# Designing a nanobody against a dinitrogenase iron-molybdenum cofactor protein

The target is a dinitrogenase iron-molybdenum cofactor protein from Candidatus Altarchaeota.

Target sequence: MKIVVSTTNGGLEDSVCPVFGRCQRHTVIECSENEIKDTYVEDNPGFAAGGGAGIRAAQFIIDKQVDAVISGNFGPNAAAVLTQAGVKMILYQGLVKDAVEKYLDGKLNSVDAPTVDDHFGRGRHGFGGRRGQTSWR

Starting nanobody, numbered sequentially along the chain: EVQLQASGGGLVQAGGSLRLSCAASRSIPGILIGGWYRQAPGKQRELVASILSNGKKNYPDSVKGRFAISRDNAENTVYLQMNSLKPEDTAVYYCNTINRDLEVFWGQGTQVTVSS

All structures and outcomes here come from computer predictions, and none has been measured.

## Around target Q84 and the neighbouring helix

Q: Binder G35, in CDR1, only grazes target Q84. What does G35K do in round 1?

A: The variant is predicted to bind far more weakly than the start. It has no reliable placement on the target, so its contacts are unknown, but a long, charged lysine may not fit where glycine sits.

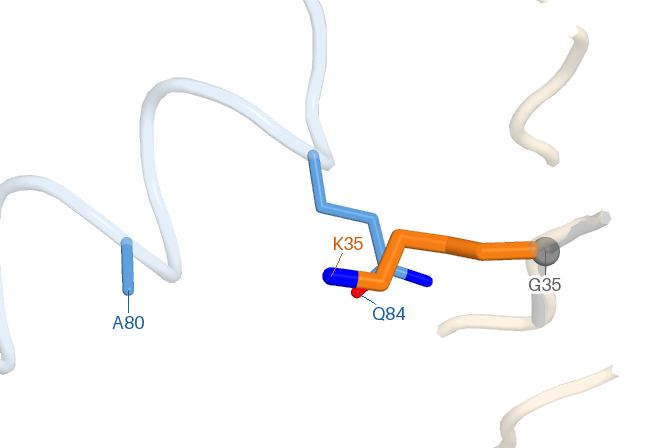
G35K overlaid on the earlier pose, with the old residue in gray, the new one in orange and target A80 and Q84 in blue. Throughout, dashed lines are the polar contacts of just the one model drawn; some don't hold up in repeat predictions, and the text doesn't count them.

Q: Binder L52 rests against target I62 and A85, and binder I98 brushes target Q84. Binder R100 forms a salt bridge with target D63 and a backbone hydrogen bond to target Q59. How does L52K/I98L/R100L fare in round 2?

A: It is expected to hurt badly, and no dependable complex emerges. Losing the salt bridge or placing a charge on a nonpolar patch could be responsible, but the substitutions cannot be judged separately.

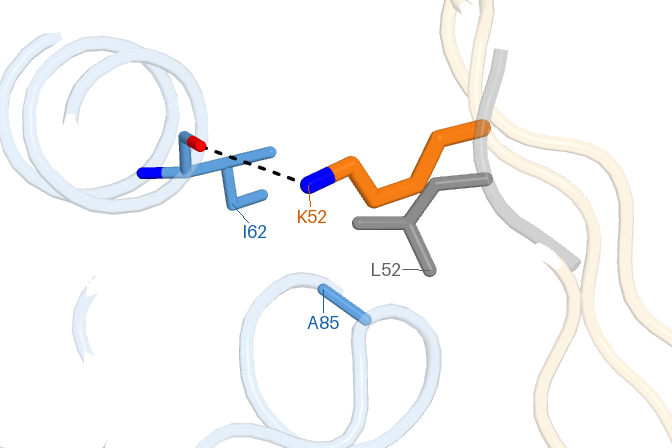
L52K beside target I62 and A85.

Q: Round 3 tries G34N, at a CDR1 glycine in marginal contact with target Q84. What follows?

A: Predicted binding is about the same, so the start remains the best design so far. The asparagine also just skims target Q84, which suggests that it adds little to the interface.

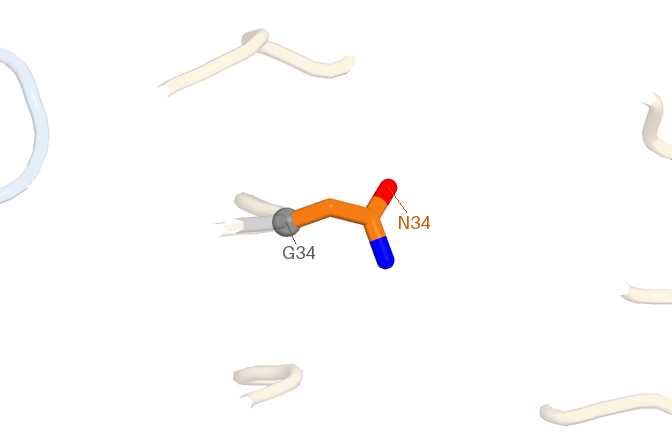
G34N, with the old binder overlaid on the new pose and no target residue near enough to draw.

Q: Binder S50 lies against target Q84 and hydrogen-bonds to its backbone. Binder N54 grazes target I62, D63 and Q65, and binder D101 grazes target Q59. What comes of S50L/N54S/D101N in round 4?

A: This variant is predicted to bind much more weakly and has no trustworthy pose. Leucine cannot supply the serine's hydroxyl, a plausible cause, although the other substitutions may contribute.

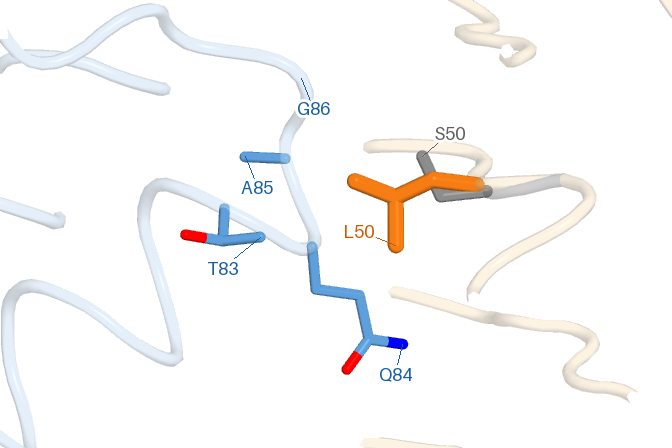
S50L overlaid on the earlier pose, near target T83, Q84, A85 and G86.

Q: In CDR3, binder L102 sits against target I55 and V81. What is the effect of L102Y in round 5?

A: It is expected to hurt greatly, leaving the binder's placement uncertain. The larger ring may be hard to accommodate in the starting design's pose.

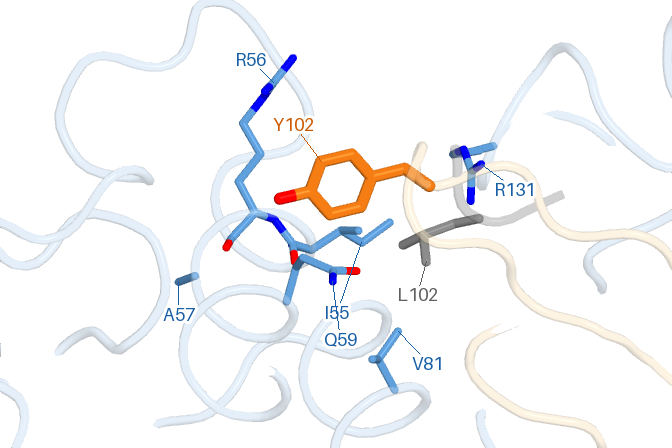
L102Y with target I55, Q59 and V81 among the surrounding residues.

Q: Binder I33, in CDR1, leans on target Q84 and A85. How does I33W do in round 6?

A: The design is predicted to bind far more weakly, with no convincing arrangement on the target. Tryptophan is probably too bulky for this spot against the helix.

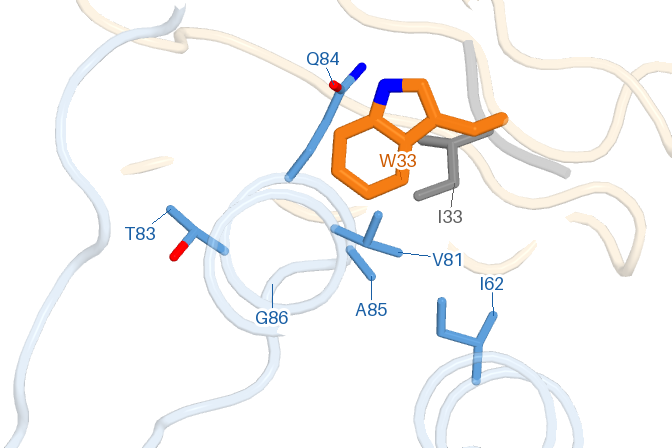
I33W overlaid on the earlier pose, near target I62, V81, Q84 and A85.

Q: Round 7 makes S50F, replacing the CDR2 serine that bonds to the backbone of target Q84. What happens?

A: The substitution is expected to hurt severely, and no reliable pose is found. Together with round 4, this suggests that the position needs a small side chain able to form a hydrogen bond.

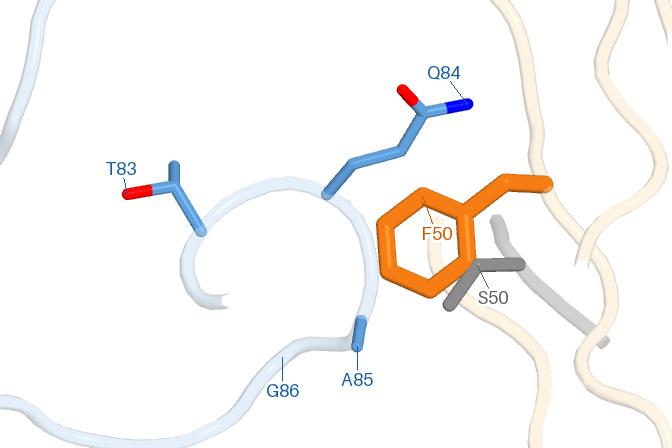
S50F beside target T83, Q84, A85 and G86.

## CDR3 and the target surface it faces

Q: Binder R100 pairs with target D63 and bonds through its backbone to target Q59. What does R100Y do in round 8?

A: The variant is predicted to bind much more weakly and cannot be placed with confidence. Tyrosine is large but neutral, so the missing positive charge is a likely cause.

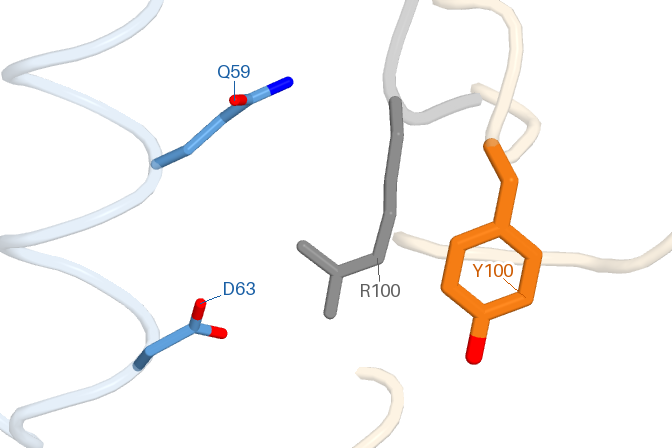
R100Y overlaid on the earlier pose, facing target Q59 and D63.

Q: Round 9 replaces the same partner of target Q59 and D63 with a small polar residue. How does R100T fare?

A: It too is expected to hurt heavily, again without a dependable pose. Neither tyrosine nor threonine can form a salt bridge, which points to the importance of pairing with target D63.

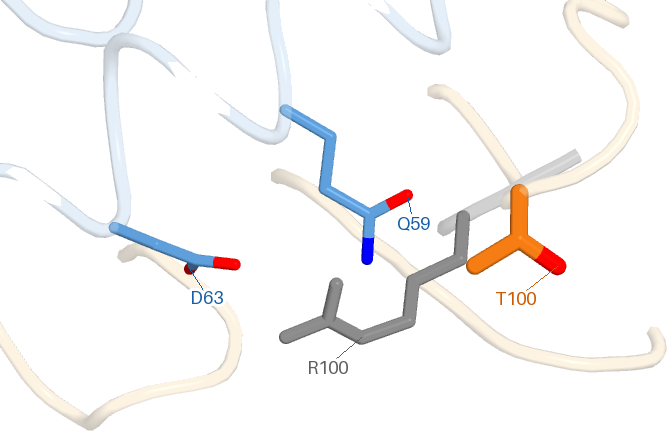
R100T facing target Q59 and D63.

Q: Binder F105 has no consistent contact with the target. What does F105L change in round 10?

A: Predicted binding is essentially unchanged, and the substitution is not kept. The leucine brushes target F127 and binder I98 settles against target Q84, apparently to little effect.

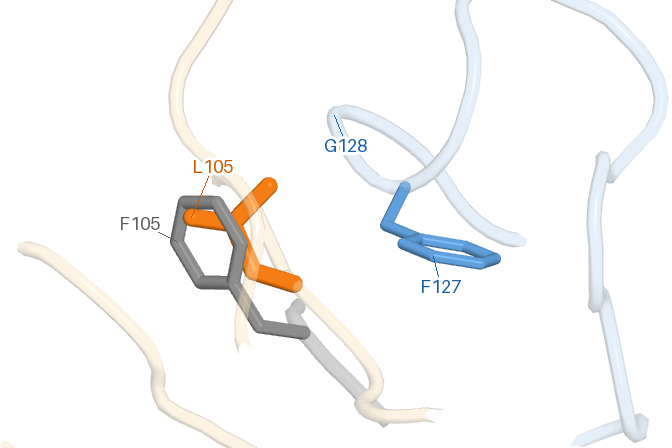
F105L near target F127 and G128.

## CDR2 and its neighbouring loops

Q: Binder N54, in CDR2, makes only glancing contact with target I62, D63 and Q65. What does N54R do in round 11?

A: The variant is predicted to bind more tightly and becomes the best design so far. The arginine hydrogen-bonds to the backbone of target D63 and lies along target Q65, so its longer reach probably explains the gain. The pose shifts, and binder R45 stops resting against target T115.

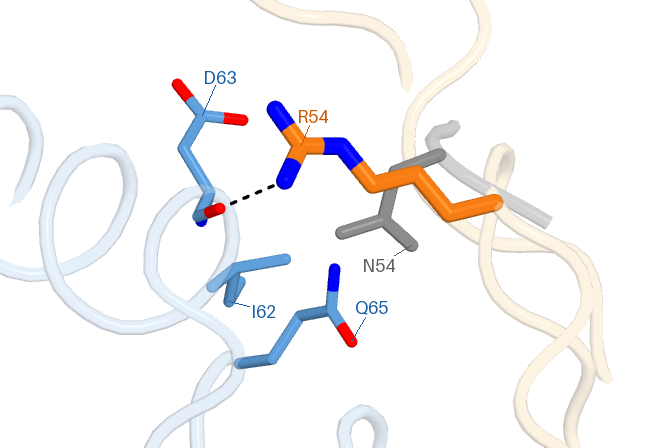
N54R beside target I62, D63 and Q65.

Q: Binder R54 now engages target D63 and Q65, binder N96 hydrogen-bonds to target Q84, and binder R100 holds target Q59 and D63. What follows from R54L/N96Q/R100G in round 12?

A: The combination is expected to hurt greatly and yields no credible complex. Rounds 8 and 9 suggest that losing R100 could be enough, but each substitution disturbs a polar contact.

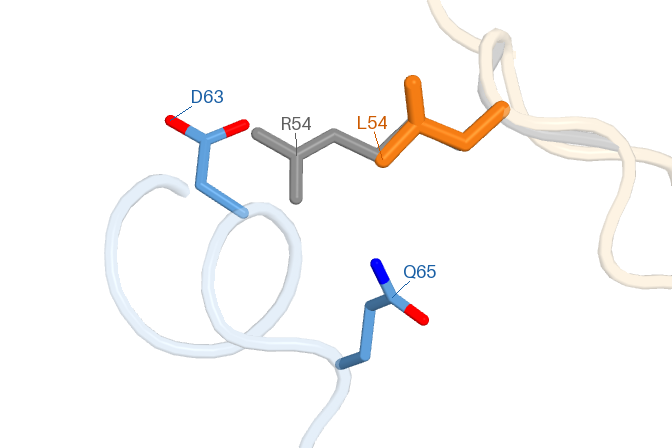
R54L overlaid on the earlier pose, near target D63 and Q65.

Q: Round 13 applies L102Y to the design carrying R54, where the leucine still touches target I55 and V81. What is the result?

A: Predicted binding stays about level, so leucine is retained. In a shifted pose, the tyrosine meets target I55 but not V81, while binder Y37 gains contact with target T115 and binder R100 presses against target Q59. The contrast with round 5 suggests that N54R lets the binder accommodate the ring.

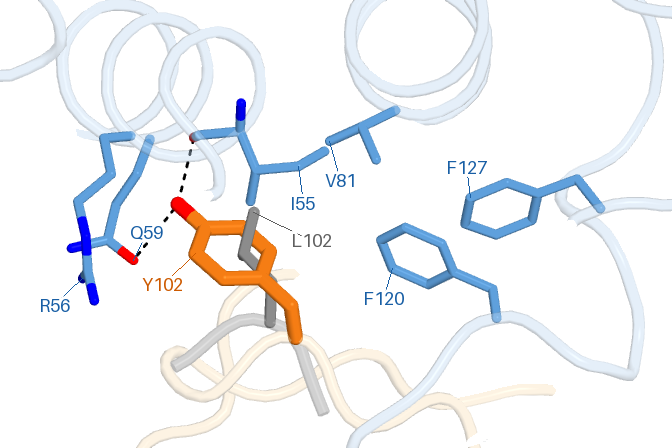
L102Y with target I55, Q59, V81 and F120 nearby.

Q: Round 14 exchanges the CDR1 isoleucine on target Q84 and A85 for its isomer. How does I33L do?

A: It is expected to help, and is carried forward with N54R. Leucine touches the same target residues, but the pose shifts: binder Y37 reaches target T115, and binder K56 gains a backbone hydrogen bond to target Q65. Different branching, without tryptophan's bulk, may let the binder seat better.

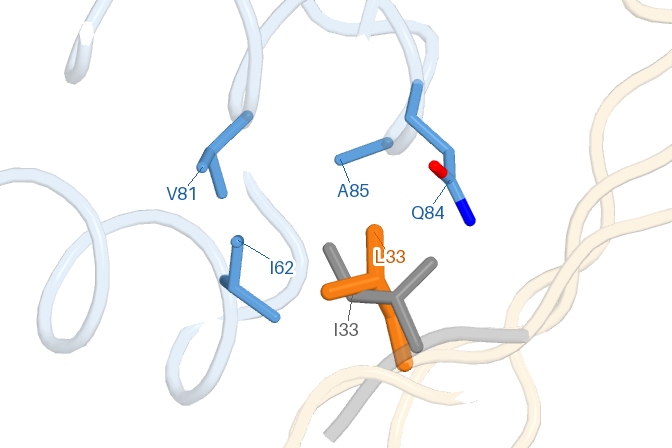
I33L among target I62, V81, Q84 and A85.

Q: Binder L33 contacts target Q84 and A85, and binder G34 skims target Q84. Binder N58 bonds to the backbone of target A85 and rests on target G86. What does L33I/G34L/N58F do in round 15?

A: The variant is predicted to bind more weakly and is set aside. The isoleucine touches target I62, Q84 and A85, and binder L34 only grazes target Q84. The phenylalanine stays on target G86 but loses the hydrogen bond. Undoing round 14 probably contributes, though no substitution is isolated here.

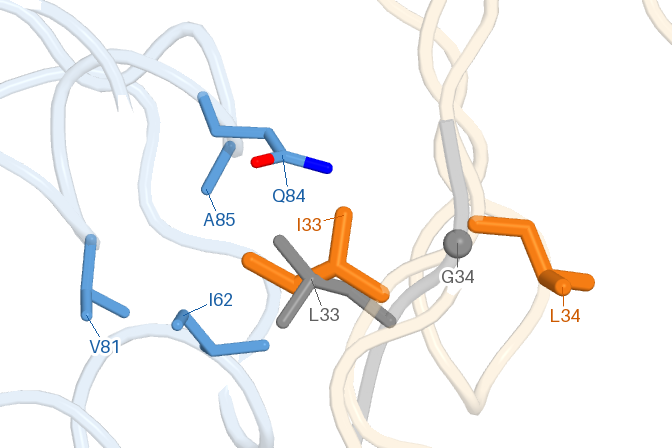
L33I and G34L near target I62, V81, Q84 and A85.

Q: Binder L52 lies on target I62 and A85, and binder L102 now rests only on target I55. Binder K56 contacts target Q65, including through a backbone hydrogen bond, and forms a salt bridge with target D67. How does L52I/K56R/L102Y fare in round 16?

A: It is predicted to bind more tightly, and all three substitutions join the best design so far. Binder I52 adds contact with target Q65. Binder R56 keeps the salt bridge and bonds to the backbones of target Q65 and V66. Binder Y102 nestles among target I55, N77, V81 and F120, hydrogen-bonding to N77.

As the pose shifts, binder R100 presses on target Q59, binder W106 trades target D117 for T115, and binder N58 loses its bond to target A85. The new contacts plausibly outweigh the losses, but no single substitution can take the credit.

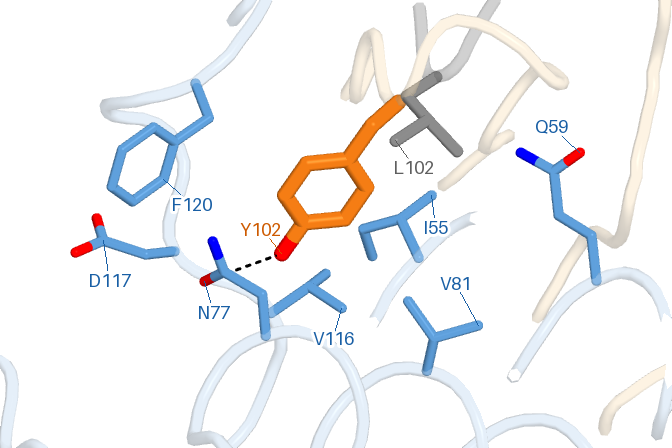
L102Y among target I55, N77, V81 and F120.

Q: Binder I98 now leans on target V116, binder Y102 touches target I55, N77, V81 and F120, and binder F105 has no lasting contact. What does I98T/Y102I/F105L do in round 17?

A: It is expected to hurt badly, gives no reliable pose and is dropped. F105L was neutral in an earlier design, so losing the tyrosine's contacts or placing polar threonine against target V116 seems a likelier cause.

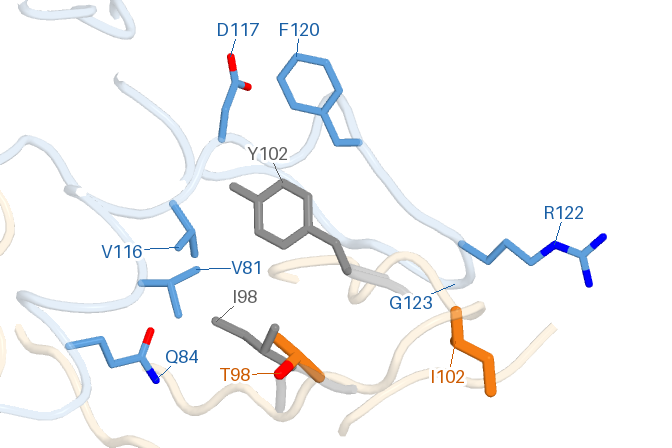
Y102I and I98T overlaid on the earlier pose, near target V81, Q84, V116 and F120.

## The whole interface

The best design overall comes from round 16 and carries I33L/L52I/N54R/K56R/L102Y. It is predicted to bind far more tightly than the start, with a confidently modelled interface.

Final sequence: EVQLQASGGGLVQAGGSLRLSCAASRSIPGILLGGWYRQAPGKQRELVASIISRGRKNYPDSVKGRFAISRDNAENTVYLQMNSLKPEDTAVYYCNTINRDYEVFWGQGTQVTVSS

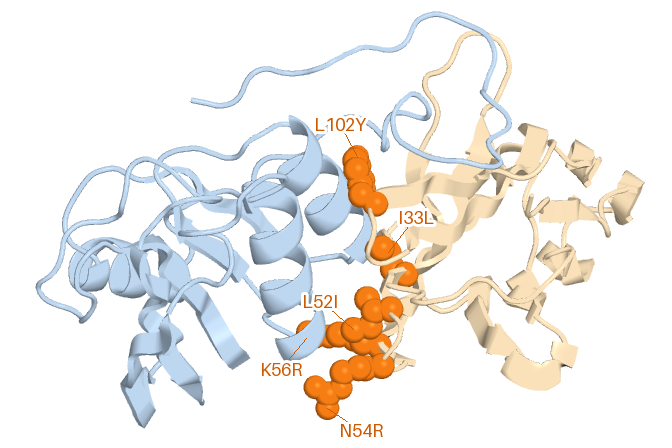
The final complex, with the target in pale blue, the binder in pale orange and the side chains that differ from the start as orange spheres.

Around target Q84 and A85, the predictions favor a close fit, with leucine at binder position 33 and small, polar serine at 50. Binder Y37 and N96 also hydrogen-bond to target Q84, though neither is tested alone. Along target Q59 to D67, they favor long, positive side chains: binder R100 for the charge of target D63, R54 for its backbone, and arginine or lysine at 56 for target D67.

The favored design also has nonpolar residues at binder position 52, against target I62 and A85, and at 98, 104 and 106, against target V116. Tyrosine at binder position 102 suits the patch around target I55 and N77 only in some designs, while positions 34 and 105 tolerate the single substitutions tried without gain. The predictions argue against lysine at binder position 35, bulky aromatic rings at 33 or 50, and giving up the arginine at 100.